# Side-chain swaps in a minibinder against a HicA toxin

The starting design was a 93-residue minibinder modelled against HicA, the toxin of a Sphingobacteriaceae toxin-antitoxin system. It laid its first helix across the target's strands and an adjoining loop, and paired its own strand with one of the target's.

Target sequence: MIPLTQSSLDKLESLFNDLGYKLRLEKGSFRTGACMLQNAKVVVINKFSTVDMKVLSLLQILQTIEVDDNLIQDKLKTFYQNIKKIKSTV

Starting design: GFSEEELKDIKIRIMAILFILAQNKEDAKERLKDLIEDEGLTYEEAKEILEKLKEKYKNEKLKAIFAGEEKIFSFKKLVNELLDLLEEIFKEQ

Co-folded model of the target and the binder:
């Protein structure tokens, strides 16, 4: 499991940017963590979520995306592979 | 018309349909009202934009994480919610 910290959130934001997505923070209900407009390549994150919930929500969104590994910058490849390992063992 | 990249893909599909109809109906209505006022739109202009948005993206879906679970929303249905809110906004004026 990756740590549910601001550092992981920053890396996830960079990862989504590599994949061509723009992240926006907007107010949502307590039940809503994030949403994705895949065709527009936009992910909206609930501004009211705690850092751990932001990380978990982005990880769940990422699982729904077909990721092109070639787009991921070298410094994030280990981080991404750790995410993939977690996905495949669950 | 529209243009400027079709009003930036109609303001990022009206702010991801007011971030999936935000905290409650009244909050969503206020957000929509603010957007209309910021853009300087009449009721007829706003309605035309939403109807075109609905038609252009009628088959699109929004994926969201609700209470830790993925939910998929029909874009067409969410735009219909916006049209209902729009009507309420202008009835009150």
């Amino acid at each position: 499991m990756i740590p549910l910290t601001q550092s992981s959130l920053d890396k996830l934001e960079s990862l989504f940017n590599d994949l061509g997505y723009k992240l926006r923070l907007e107010k949502g209900s307590f039940r809503t963590g994030a949403c994705m407009l895949q065709n527009a390549k936009v992910v909206v994150i609930n501004k009211f979520s705690t850092v751990d919930m932001k990380v978990l929500s982005l990880l769940q969104i990422l699982q729904t995306i077909e990721v092109d590994d070639n787009l991921i910058q070298d410094k994030l490849k280990t981080f991404y592979q750790n995410i993939k390992k977690i996905k495949s063992t669950v | 018309g529209f243009s400027e990249e079709e009003l930036k893909d109609i303001k990022i599909r009206i702010m991801a349909i007011l971030f999936i109809l935000a905290q409650n109906k009244e909050d969503a209505k206020e957000r929509l009202k603010d957007l209309i006022e910021d853009e300087g739109l009449t009721y007829e202009e706003a309605k035309e934009i939403l109807e075109k948005l609905k038609e252009k993206y009628k088959n699109e879906k929004l994926k969201a994480i609700f209470a830790g679970e993925e939910k998929i929303f029909s874009f067409k249905k969410l735009v219909n919610e916006l049209l209902d809110l729009l009507e309420e906004i202008f009835k009150e004026q």

On the binder's first helix, I12, R13, M15 and I20 met target V42, L37, R24 and C35, respectively. Binder F19 lay among target A34, C35, V44 and the loop, while binder R31, on the second helix, hydrogen-bonded to the backbone of target K27. Along the binder's strand, K63 and I65 made backbone hydrogen bonds with target M36, A34 and G33.

All structures and binding effects described here were computed, not measured. Each mutant was made from, and compared with, the best design so far, called the baseline. Swaps always refer to binder residues.

(1) F19Y/R31W greatly increased predicted affinity and became the baseline. The pose shifted, and the new tyrosine on the first helix kept target A34, C35 and V44, gained F30, and hydrogen-bonded to the backbone of target R31 and G33. The tryptophan retained the bond to target K27 and lay against target E26, F30 and V44. Elsewhere, binder R13 moved from target L37 to the like-charged R24. A tyrosine hydroxyl can anchor exposed backbone as phenylalanine cannot, but this mutant alone could not apportion the gain between the swaps.

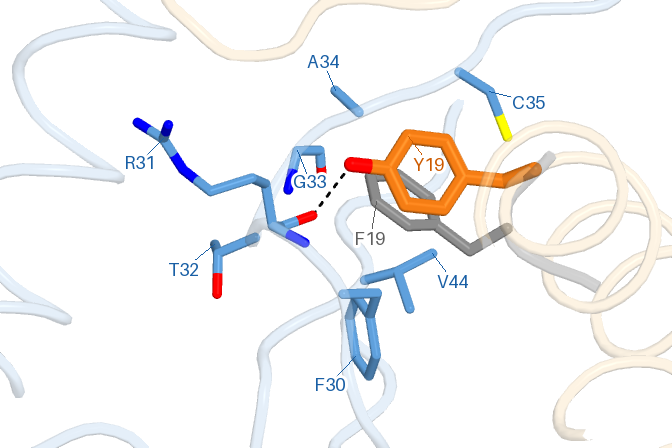
F19Y near target F30, G33 and V44, with the old binder laid onto the new pose (old side chain gray, new orange, target residues blue). Here and below, any dashes link polar atoms that lie close in one sampled model; the discussion ignores those that don't recur across predictions.

(2) K63W/A67Q ranked far lower and was discarded. In the baseline, strand residue K63 had paired with and rested against target M36, while loop residue A67 only grazed target R31 and Q60. The mutant could not be placed reliably on the target. Added bulk may have disturbed the strand pairing, though neither swap could be singled out.

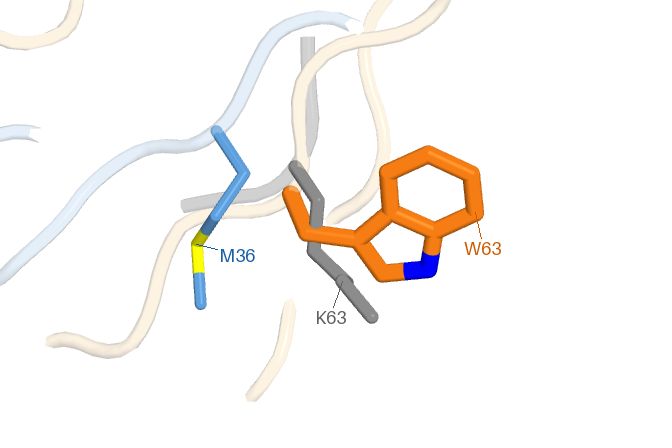
K63W beside target M36, with the mutant laid onto the earlier design's pose.

(3) Y19F/A67G was predicted to be neutral, so the baseline stood. Phenylalanine kept the ring's packing but lost the hydrogen bonds to target R31 and G33, and binder Q23 and N24 lost their bonds to the target loop's backbone. Glycine, like alanine, made little contact. These hydrogen bonds therefore seemed dispensable in this background, unless A67G offset their loss.

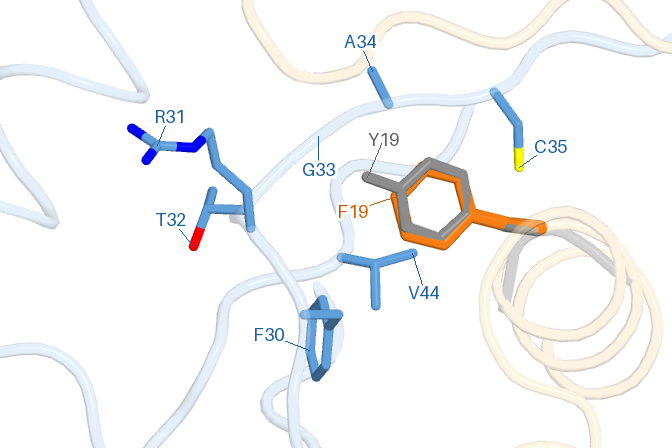
Y19F with target residues F30 through C35 and V44.

(4) Q23R/A64L came out far behind in the prediction. Q23, on the first helix, had hydrogen-bonded to the backbone of target R31, and strand residue A64 had sat lightly by target A34 and C35. No dependable pose emerged for the mutant. A positive charge near the target's arginine or crowding by leucine could each have been responsible.

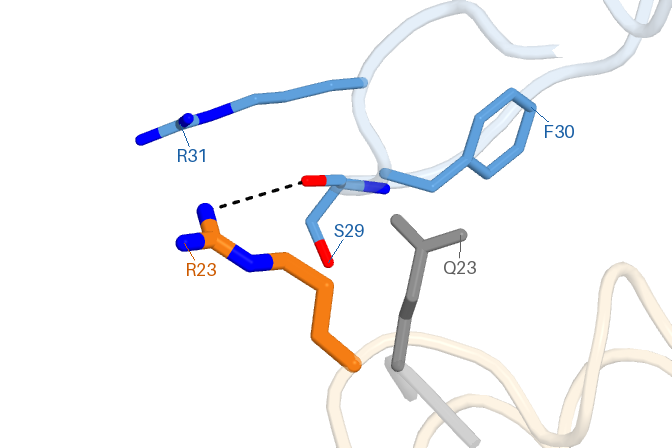
Q23R with target S29, F30 and R31.

(5) Y19A was predicted to bind far more weakly. Alanine only brushed target V44, giving up the packing against F30, G33, A34 and C35 along with the hydrogen bonds. Since the mutant carrying phenylalanine had held level without those bonds, loss of the aromatic ring was the likelier cause.

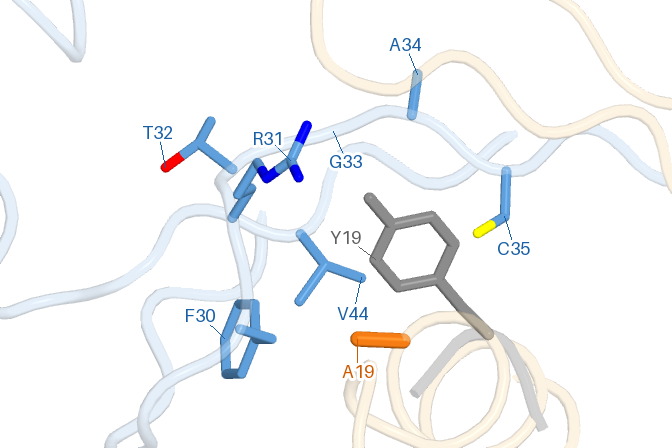
Y19A with target residues F30 through C35 and V44.

(6) K61I left predicted affinity essentially unchanged and was not kept. Both residues at this strand position only skimmed target M36 and L37, so a hydrophobic side chain probably had little to bury itself against.

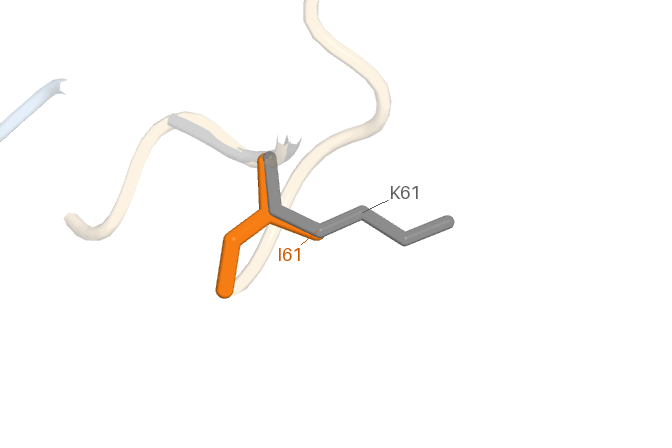
K61I, with no target residue near enough to be drawn.

(7) K63L ranked level with the baseline, which was retained. Leucine preserved both the backbone hydrogen bond and the packing with target M36. Strand pairing uses main-chain atoms, and leucine could plausibly stand in for the aliphatic stem of lysine, suggesting that the charge was unnecessary.

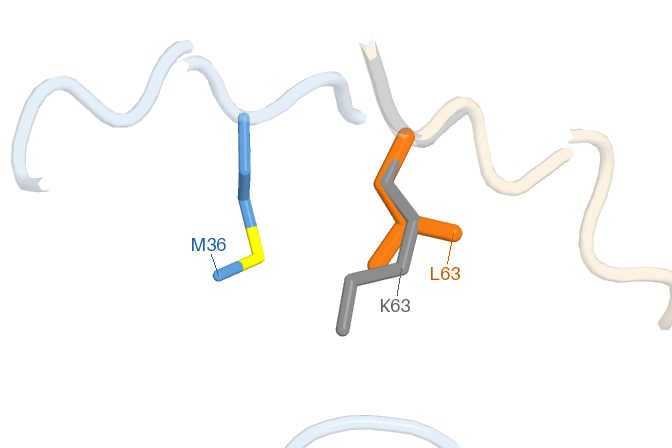
K63L beside target M36.

(8) A64V/D84E was neutral in the prediction and was set aside. Valine in the strand remained in only marginal contact with target A34 and C35. Position 84, on the fourth helix, had no consistent contact with the target as either acidic residue.

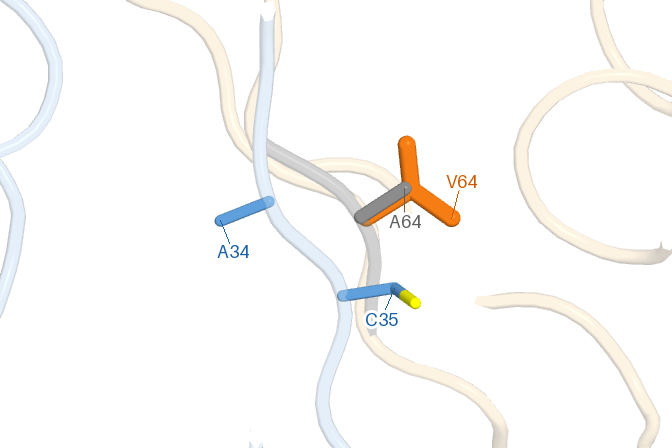
A64V with target A34 and C35.

(9) W31R increased predicted affinity and became the baseline, restoring the starting residue on the second helix. Arginine kept the contact with target E26 and the bond to the K27 backbone, and leaned on target K27 instead of F30 and V44. Binder A16 gained contact with target R24 and V44, and binder I20 with target E26. A positive charge may have suited the acidic E26, and removing the bulky indole may have let the first helix settle closer.

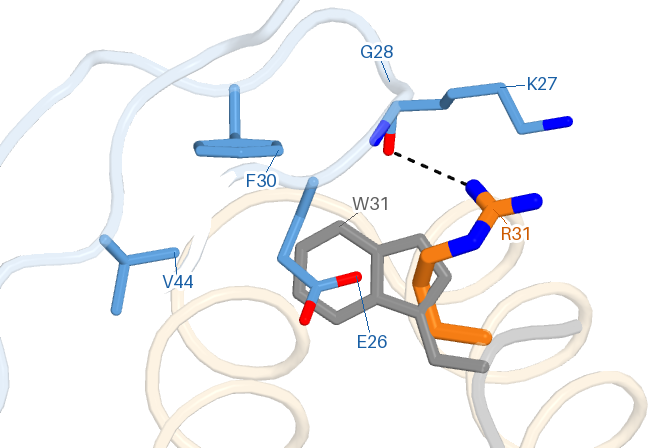
W31R with target E26, K27, G28, F30 and V44.

(10) K61T came out neither ahead nor behind in the prediction and was not adopted. Threonine, like lysine and isoleucine, hardly reached target M36 and L37, consistent with a position at the rim of the interface.

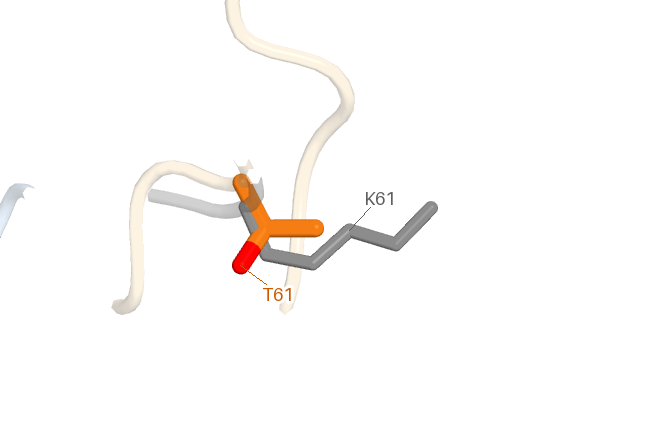
K61T, with no target residue within drawing range.

(11) D27N made no appreciable difference to predicted affinity, and D27 stayed. On the second helix, asparagine still rested on target G28 and bonded to the S29 backbone, but lost aspartate's bond to the serine side chain. Binder N24 switched from that side chain to the serine's backbone. The negative charge appeared to matter little.

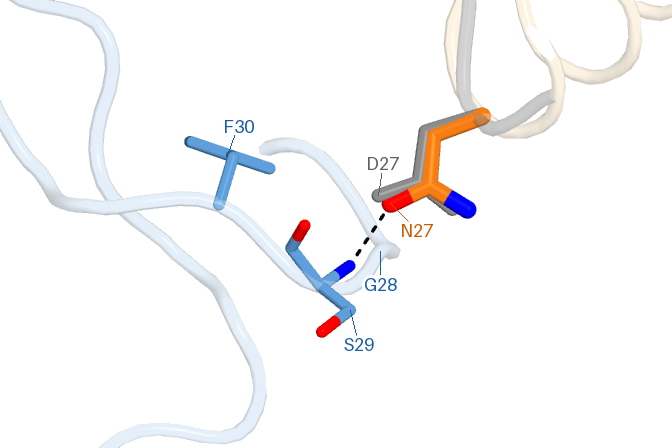
D27N with target G28, S29 and F30.

(12) D27A ranked about the same as the baseline and did not replace it. Alanine gave up this position's hydrogen bonds to target S29 and most of its contact with G28, while binder N24 again moved to the serine's backbone. That rearrangement may have compensated, or the aspartate's bonds may have been worth little, as is common for polar contacts that compete with water.

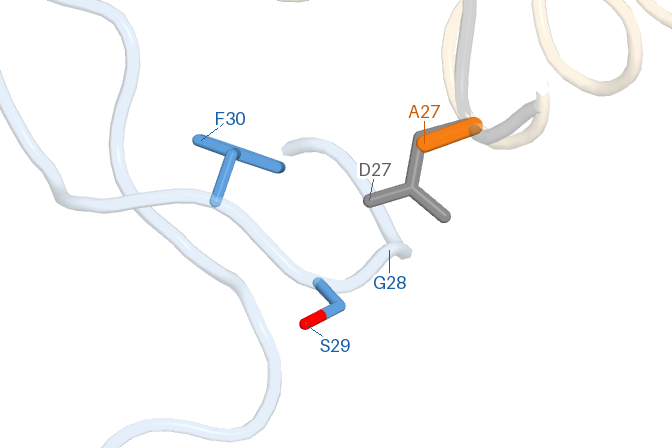
D27A with target G28, S29 and F30.

(13) E60A/A64V was predicted to be neutral and was not carried forward. Loop residue E60 had hydrogen-bonded to and lain against target Q38, which alanine scarcely reached. Valine again added little near target A34 and C35, while binder L62 gained contact with target L37. The bond to Q38 did not appear essential.

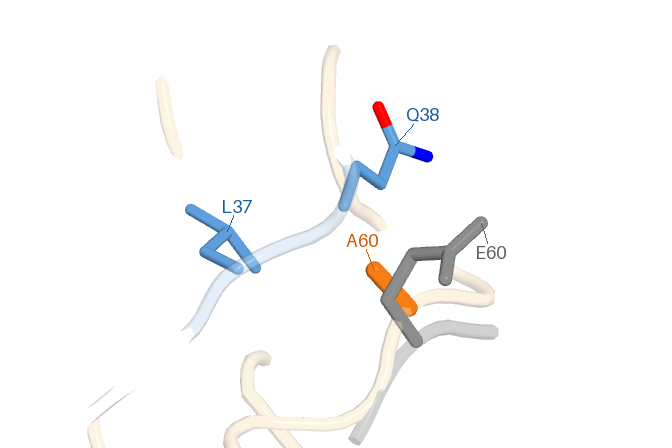
E60A with target L37 and Q38.

(14) I65Y was predicted to bind about as tightly as the baseline, which stood. The strand's backbone bond to target A34 persisted. Tyrosine kept target M36 and T64 and traded target I61 for A34 and I65, while binder K63 lost its packing against M36. This patch seemed to accommodate a larger side chain without rewarding it.

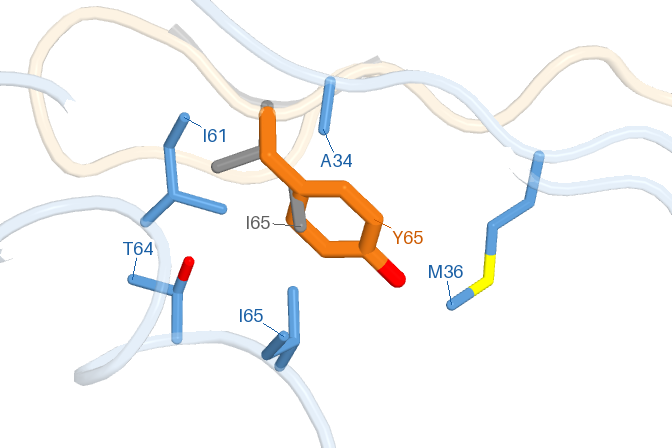
Binder swap I65Y with target A34, M36, I61, T64 and I65.

(15) F75L had no clear effect on the ranking and was dropped. Either residue on the fourth helix met target L37, suggesting that this hydrophobic contact did not require an aromatic ring.

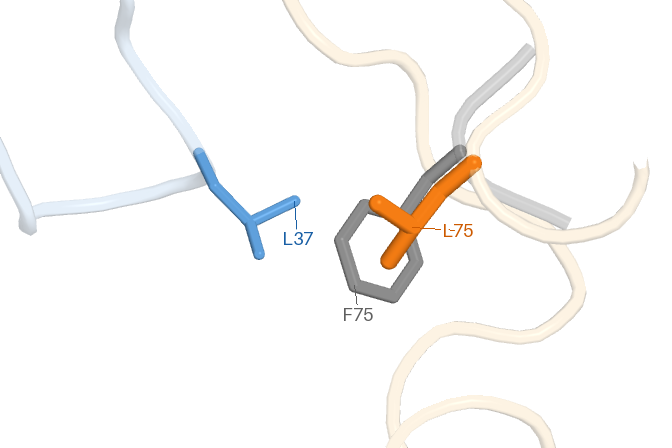
F75L beside target L37.

(16) I65K left predicted affinity about where it was, and isoleucine was retained. Lysine kept the backbone pairing with target A34 and the contact with M36, exchanging the packing against target I61 and T64 for a hydrogen bond to the T64 backbone. Together with I65Y, this pointed to the main chain mattering more here than side-chain identity.

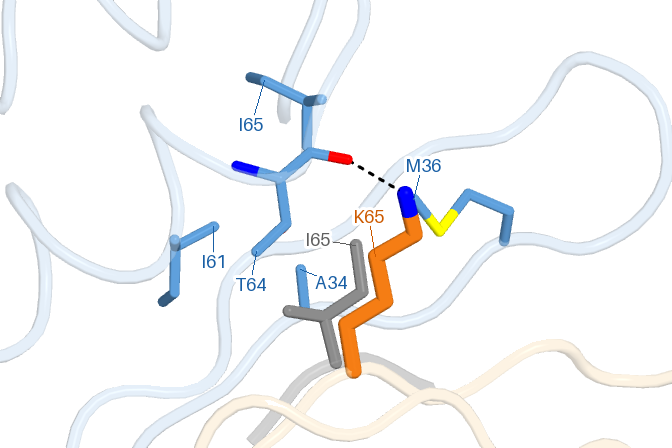
Binder swap I65K with target A34, M36, I61, T64 and I65.

(17) N24L was predicted to be strongly deleterious and was rejected. N24, in the loop between the binder's first two helices, had hydrogen-bonded to target S29, and the mutant yielded no trustworthy pose. Leucine cannot make that side-chain bond. Asparagine also suits turn conformations that leucine disfavors, so the binder's own loop may have been disturbed.

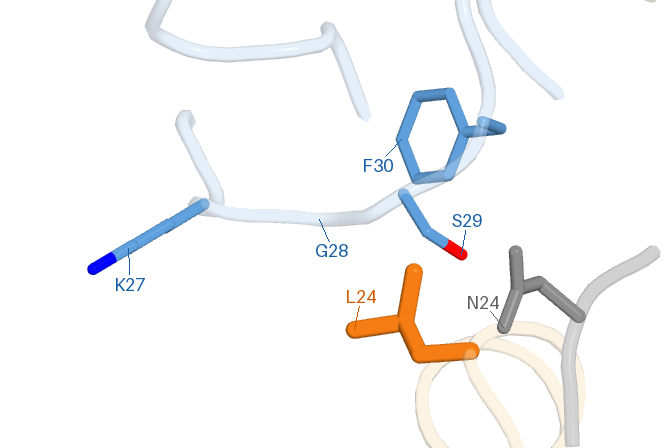
N24L with target K27, G28, S29 and F30.

The best design overall was mutant 9, which ranked far higher than the start and had a confidently predicted interface.

Final design: GFSEEELKDIKIRIMAILYILAQNKEDAKERLKDLIEDEGLTYEEAKEILEKLKEKYKNEKLKAIFAGEEKIFSFKKLVNELLDLLEEIFKEQ

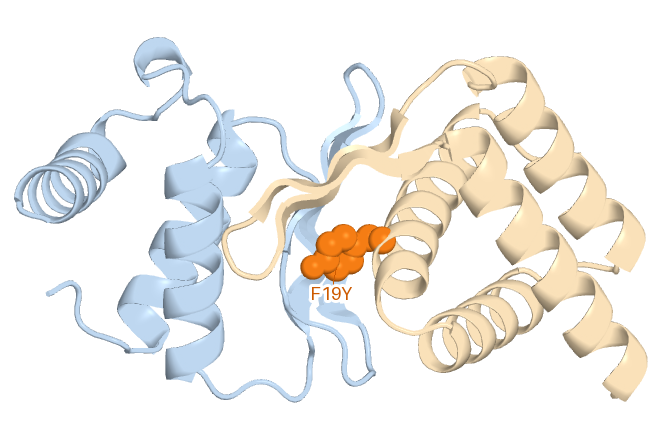
The final complex, with the target pale blue, the binder pale orange and the F19Y side chain as orange spheres.

Because position 31 had returned to arginine, F19Y was the only net swap and accounted for the predicted gain. Its new backbone hydrogen bonds and the shifted pose offered a plausible reason. However, Y19F/A67G had been neutral alongside W31, so the hydroxyl's benefit may depend on context in a way the contacts did not explain.

Against this target, the predictions favored an aromatic ring at binder position 19, preferably tyrosine, set among target F30, G33, A34, C35 and V44 and flanked by the nonpolar I12, M15, A16 and I20 of the binder's first helix. They preferred arginine to tryptophan at position 31, beside target E26 and K27, and asparagine to leucine at position 24, beside target S29. The binder's strand paired with target A34 and M36, and accepted varied side chains at 63 and 65 where that pairing survived. Binder positions 27, 60, 61 and 75 tolerated the swaps tried. The predictions argued against removing the ring at 19 or placing leucine at 24, and against the bulkier combinations K63W/A67Q and Q23R/A64L, whose individual swaps were not separated.